# Side-chain swaps in a nanobody against an HPt domain protein

The target was an HPt domain-containing protein from unclassified Betaproteobacteria: MRMKIRLEVEPSLKELVPDFLENRRRDLERMRQALQAGDLAAIRDVGQNIRCFSRVYGFDDLTALGEEIRCAADECSTMRIVSLQGKLADYLSRVEIG

The starting binder was a 115-residue nanobody: QVQLQESGGGLVQPGGSLRLSCAASGSVSSIKLMGWYRQPPGKQREWVATIFSNGKIAYADSVKGRFAISRDNAKNTVYLQMNDLKPEDTAVYYCNAYGRRGESWGQGTQVTVSS

The site was mostly helical. Target residues Leu13, Leu16, Phe20, Cys52, Phe53, Val56 and Tyr57 offered hydrophobic surface, alongside polar Glu10, Asp19, Asn23, Arg24 and Asn49.

All structures and binding outcomes here were computed, not measured. Numbering runs sequentially along each chain, without an antibody scheme. Each mutant was built on and compared with the reference, meaning the best design so far.

## Lys56Asn

In the binder's CDR2 loop, Lys56 formed a salt bridge with target Glu10. The Lys56Asn mutant, set against the reference, was a weaker predicted binder. Asn56 hydrogen-bonded to target Ser12 instead, apparently a poor trade for the charge pair.

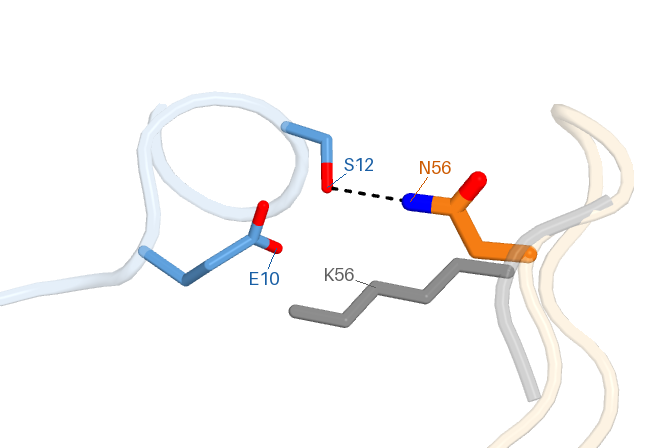
Lys56Asn near target Glu10 and Ser12, with the old side chain gray, the new one orange and target residues blue. These views use one predicted model apiece and draw its polar contacts as dashes; only those that persist from model to model count as bonds in the text.

## Phe52Tyr/Asn54Ala

Also in CDR2, Phe52 rested on target Leu13, Leu16 and Val56, while Asn54 grazed target Ser12. Carrying both swaps, the nanobody was predicted to bind worse. Tyr52 kept only Leu13, and Ala54 had no stable partner. Lost hydrophobic packing may explain the decline.

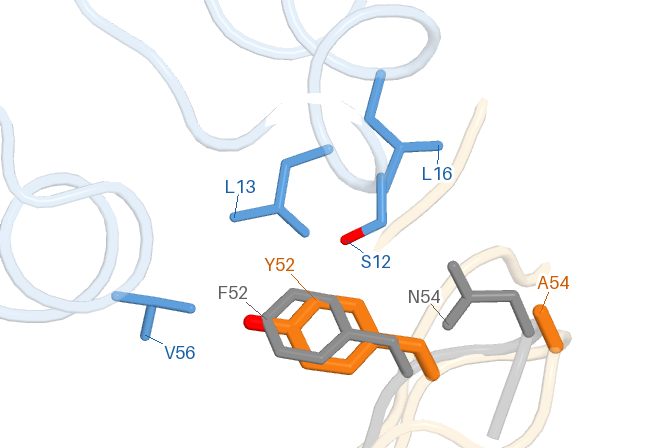
Phe52Tyr/Asn54Ala with target Ser12, Leu13, Leu16 and Val56.

## Phe52Ile

This swap replaced the ring lying on those three hydrophobic target residues with a branched side chain. Its computed effect on binding was unfavorable. No reliable pose emerged, so contacts could not explain why.

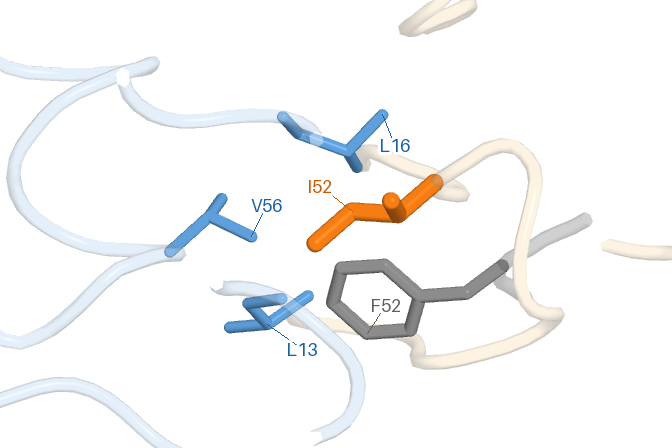
Phe52Ile with target Leu13, Leu16 and Val56.

## Asn54Gly/Lys56Leu

These swaps removed the binder's amide near target Ser12 and its charge opposite target Glu10. Introducing them brought a large decline in predicted binding. The pose was uncertain, and neither swap could be blamed alone.

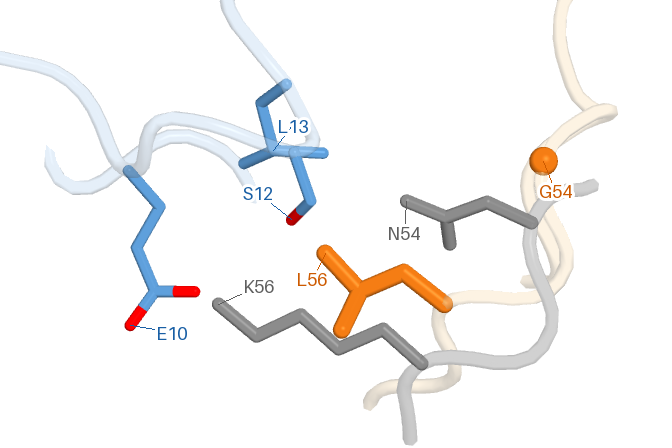
Asn54Gly/Lys56Leu with target Glu10, Ser12 and Leu13.

## Phe52Tyr

On its own, this swap added a hydroxyl to the ring touching target Leu13, Leu16 and Val56. The mutant was a weaker binder than the reference in the prediction. All three contacts survived, so perhaps the hydroxyl was costly in such oily surroundings.

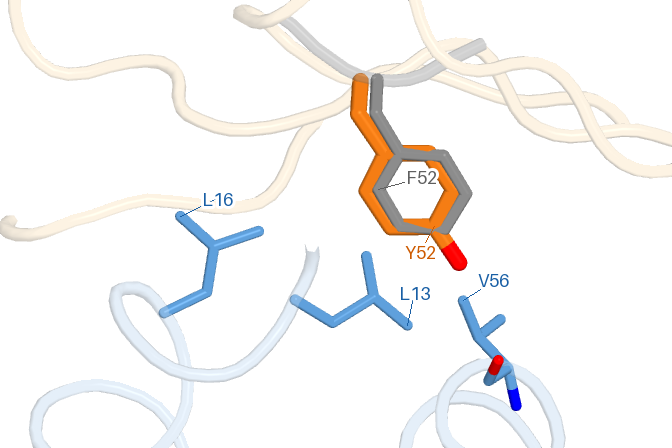
Phe52Tyr with target Leu13, Leu16 and Val56.

## Tyr98Glu

In the binder's CDR3 loop, Tyr98 lay against target Phe20 and hydrogen-bonded to its backbone. With glutamate there, the nanobody was predicted to bind far better, and it became the reference.

Glu98 formed a salt bridge with target Arg24 and packed against target Asn23 and Phe53. Elsewhere, binder Phe52 reached target Tyr57, and binder Glu103 paired with target Arg30. An acid probably suited this arginine-bearing stretch, although the neighboring adjustments may have mattered too.

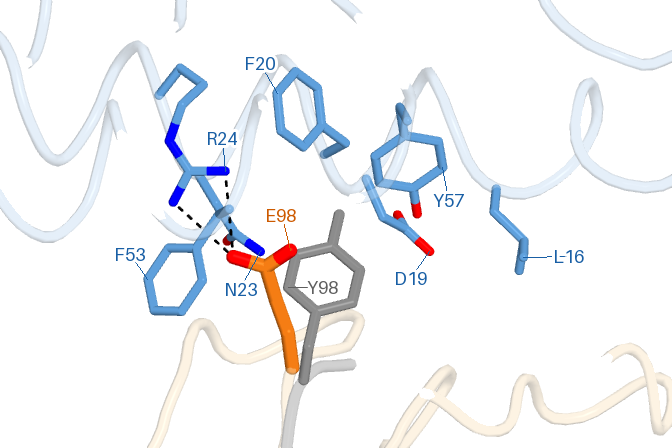
Tyr98Glu with target residues including Phe20, Asn23, Arg24 and Phe53.

## Phe52Asn

Binder Phe52 now touched target Leu13, Leu16, Val56 and Tyr57. The predicted effect of asparagine here was unfavorable. Only the Val56 contact remained, suggesting that a small polar group could not cover the patch.

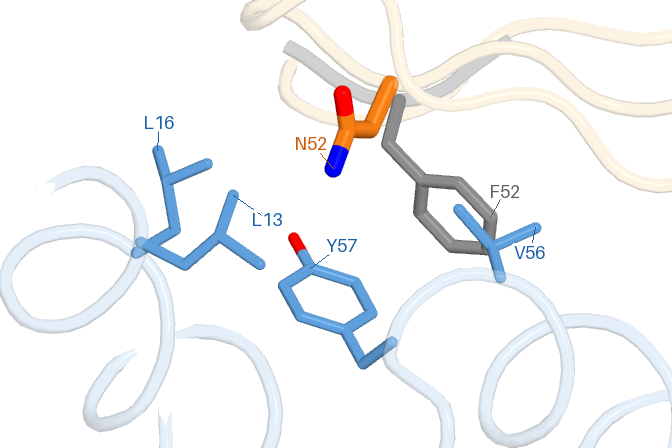
Phe52Asn with target Leu13, Leu16, Val56 and Tyr57, the old binder overlaid on the new pose.

## Phe52Leu

Leucine offered the same four target residues a smaller hydrophobic partner. Introducing it lowered predicted binding. Leu52 lost target Leu13, and binder Tyr37 lost its packing against target Cys52 and Phe53. The ring's reach and shape seemed to matter as well as its oiliness.

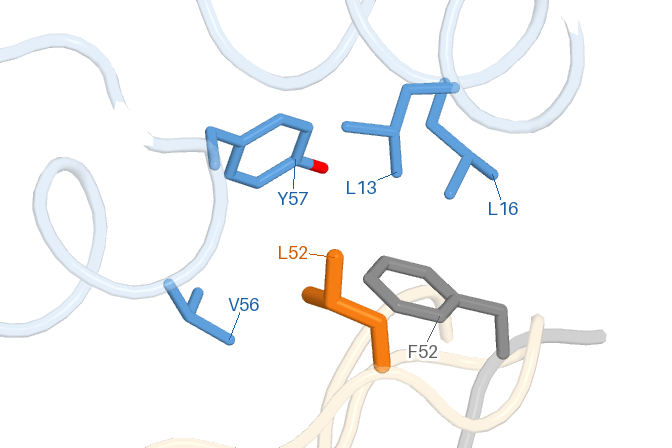
Phe52Leu with target Leu13, Leu16, Val56 and Tyr57.

## Gly99Ala/Glu103Asp

In CDR3, Gly99 made a backbone hydrogen bond to target Asn23, while Glu103 paired with target Arg30, touched target Phe53 and sat near target Asp27. The double mutant was a stronger predicted binder and became the reference.

Ala99 kept the backbone bond. Asp103 hydrogen-bonded to target Asn23 and Asn49 and formed a salt bridge with target Arg24, while staying beside Phe53 and Asp27. The shorter acid may have fitted this polar cluster better, and alanine may have steadied the loop, but neither swap was tested alone.

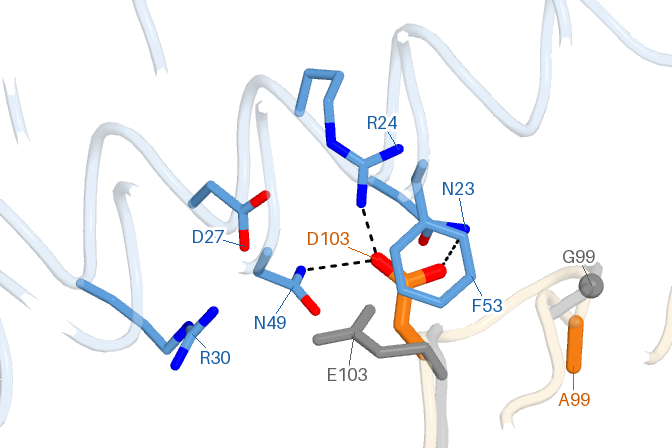
Gly99Ala/Glu103Asp with target Asn23, Arg24, Asp27, Arg30, Asn49 and Phe53.

## Ser53Val

Binder Ser53, in CDR2, only brushed target Leu16. Carrying valine, the nanobody was expected to bind like the reference, which stayed in place. Val53 made equally faint contact, so its extra hydrophobic surface probably went unused.

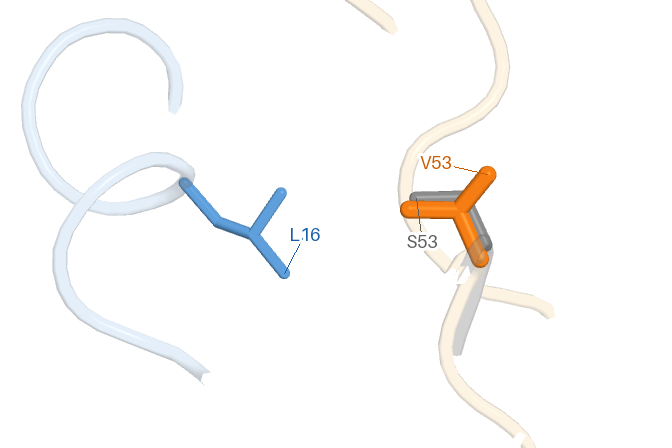
Ser53Val beside target Leu16.

## Arg100Lys

Arg100 in CDR3 leaned on target Asp19. The swap's computed effect was roughly neutral, and it was not kept. Lys100 merely skimmed target Asp19, Asn23 and Arg26, suggesting that the arginine's packing contributed little.

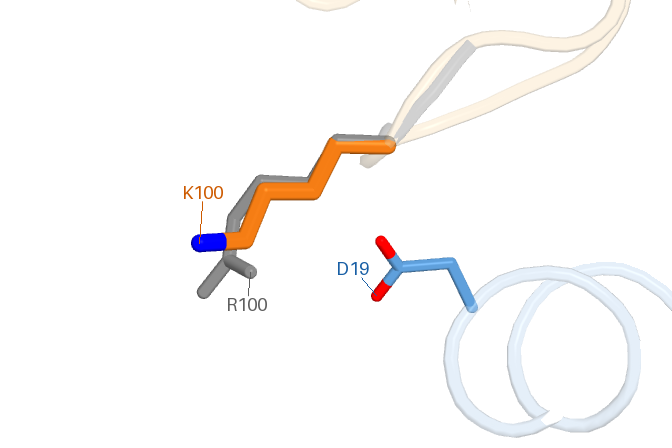
Arg100Lys beside target Asp19.

## Asn96Arg

Asn96 in CDR3 sat against target Phe53. Introducing arginine produced a decline in predicted binding. Arg96 kept that contact but approached target Arg24, while binder Glu98 lost its contacts with both. Repulsion between the arginines was a plausible cause.

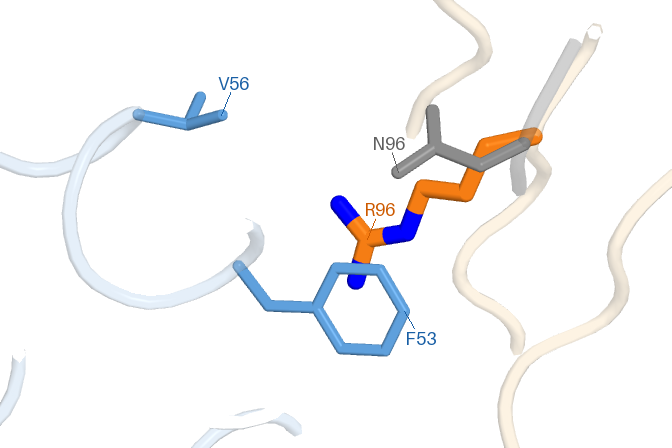
Asn96Arg with target Phe53 and Val56.

## Phe52Asn, revisited

In the reference that now included Gly99Ala/Glu103Asp, Phe52 still covered target Leu13, Leu16, Val56 and Tyr57. Set against it, the asparagine mutant was a far weaker predicted binder. Asn52 only hydrogen-bonded to the backbone of target Ser12, apparently little compensation for leaving the hydrophobic patch.

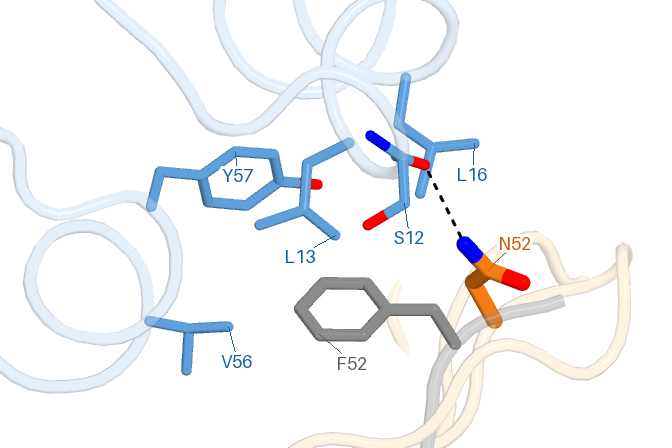
Phe52Asn with target Ser12, Leu13, Leu16, Val56 and Tyr57.

## Ser53Asp/Ser104Ile

These binder serines lightly touched target Leu16 and Phe53, respectively. With both swapped, the nanobody was predicted to bind worse. Ile104 stayed marginal, while Asp53 sat near target Glu15. Those like charges may have repelled, though the swaps were not separated.

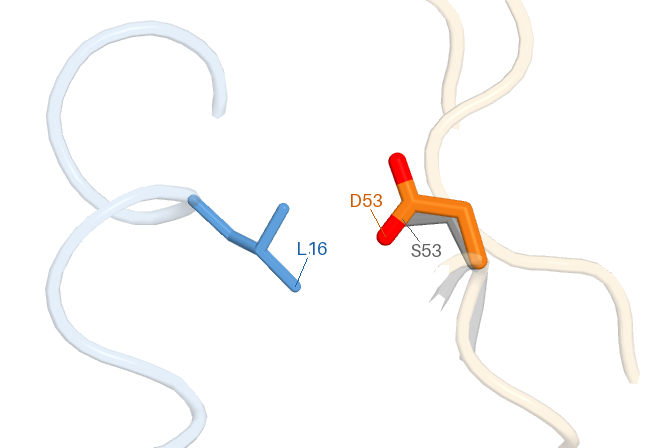
Ser53Asp beside target Leu16.

## Ala97Asp

Ala97 in CDR3 had only glancing contact with target Phe53. The modelled effect of aspartate on binding was unfavorable. Asp97 found no lasting partner and the pose shifted, with binder Lys32 trading target Asp19 for Glu15. The cost may therefore have been indirect, through how the loop sat.

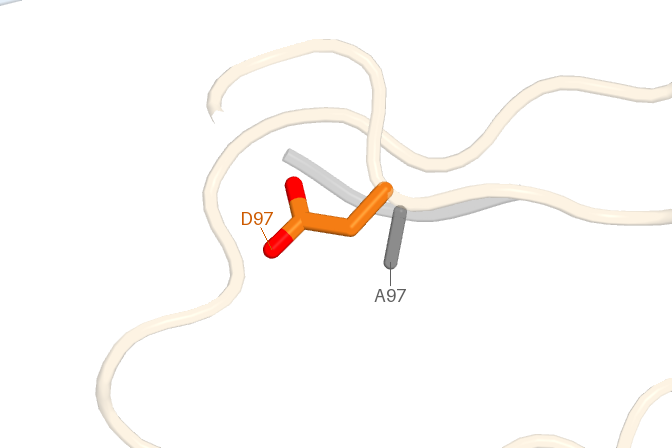
Ala97Asp, with the old binder overlaid on the new pose.

## Ala58Leu/Arg101Tyr

Binder Ala58 had no consistent target contact, and binder Arg101 lay near another positive charge, target Arg26. Introducing both swaps gave no real shift in predicted binding, so neither was kept. Leu58 grazed target Val56, and Tyr101 grazed target Asn23 and Arg26, probably too lightly to matter.

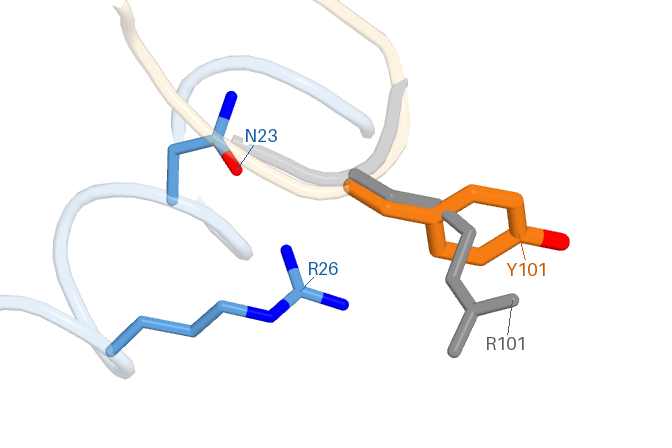
Arg101Tyr with target Asn23 and Arg26.

## Thr50Met

Thr50 in CDR2 packed against target Val56. The methionine mutant was a far weaker predicted binder than the reference. Met50 still touched Val56, but binder Phe52, Glu98 and Asp103 lost contacts with target Tyr57, Phe53 and Asn49, respectively. The longer side chain may have disturbed the fit across both loops.

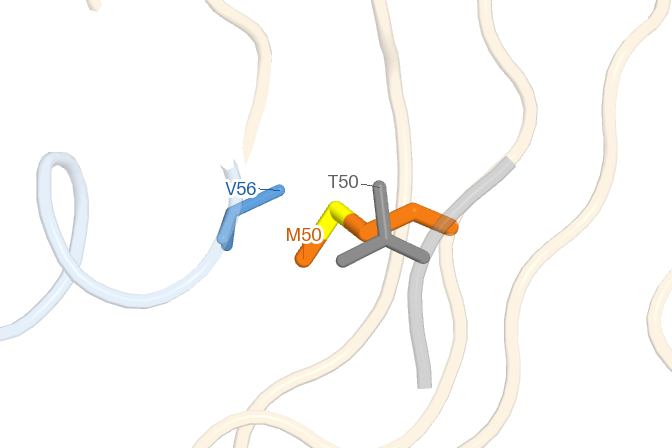
Thr50Met beside target Val56.

## Ala99Thr

Binder Ala99 held target Asn23 through a backbone hydrogen bond. Carrying threonine, the nanobody was predicted to bind about as well, and alanine stayed. The bond persisted, as it had with glycine and alanine, presumably because it needed no particular side chain.

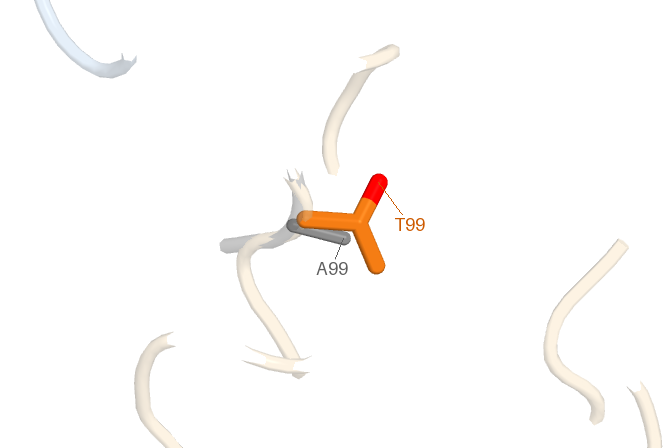
A close-up of Ala99Thr.

## Gly102Arg

Binder Gly102 also made a backbone hydrogen bond to target Asn23. The swap's predicted effect was essentially nil, leaving the reference unchanged. Arg102 hardly reached Asn23, but the backbone of binder Arg101 took over the bond, which may have compensated.

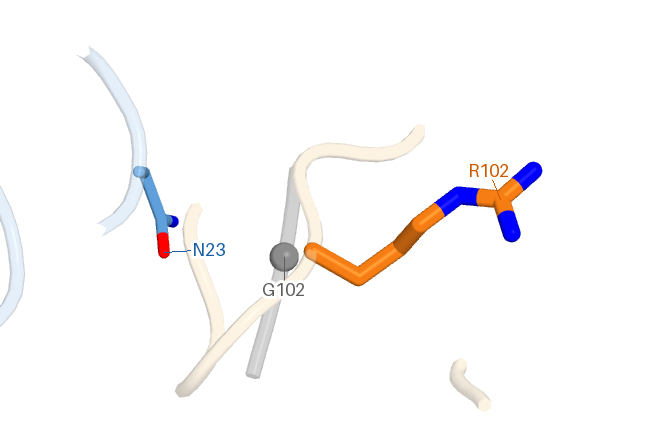
Gly102Arg beside target Asn23.

## The final design: Tyr98Glu/Gly99Ala/Glu103Asp

The best design overall carried three CDR3 swaps: QVQLQESGGGLVQPGGSLRLSCAASGSVSSIKLMGWYRQPPGKQREWVATIFSNGKIAYADSVKGRFAISRDNAKNTVYLQMNDLKPEDTAVYYCNAEARRGDSWGQGTQVTVSS

It was predicted to bind far better than the start, with a confidently modelled interface.

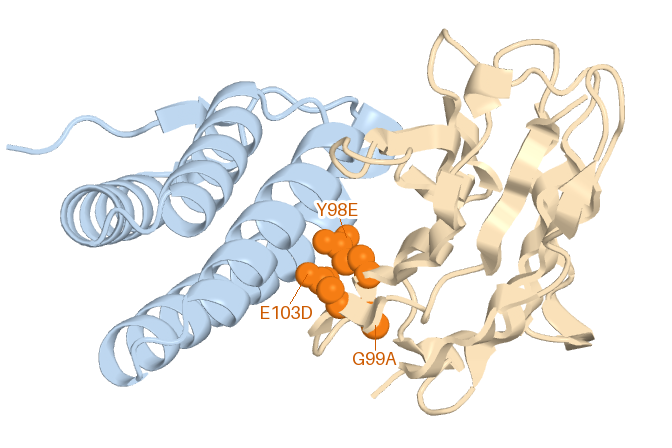
The final complex, with the target pale blue, the binder pale orange and the changed side chains as orange spheres.

## What this target wants

On the hydrophobic side, the predictions favored phenylalanine at binder position 52, spanning target Leu13, Leu16, Val56 and Tyr57. Tyrosine, isoleucine, leucine and asparagine all fell short. Nearby, they favored compact Thr50 against target Val56 and positive Lys56 opposite target Glu10. Binder framework residues Tyr37, Trp47 and Trp105 covered the area around target Cys52, Phe53 and Val56, but were never varied.

Around target Asn23, Arg24 and Asn49, the predictions favored acids in CDR3: Glu98 most clearly, and Asp103 together with Ala99. Several mutants lost the salt bridge between Glu98 and target Arg24 at no evident predicted cost, so that bond alone is unlikely to explain the gain.

Swaps at lightly touching positions brought no predicted benefit. The predictions argued against a long side chain at binder position 50, an acid at 97, arginine at 96 beside target Arg24, and possibly an acid at 53 beside target Glu15.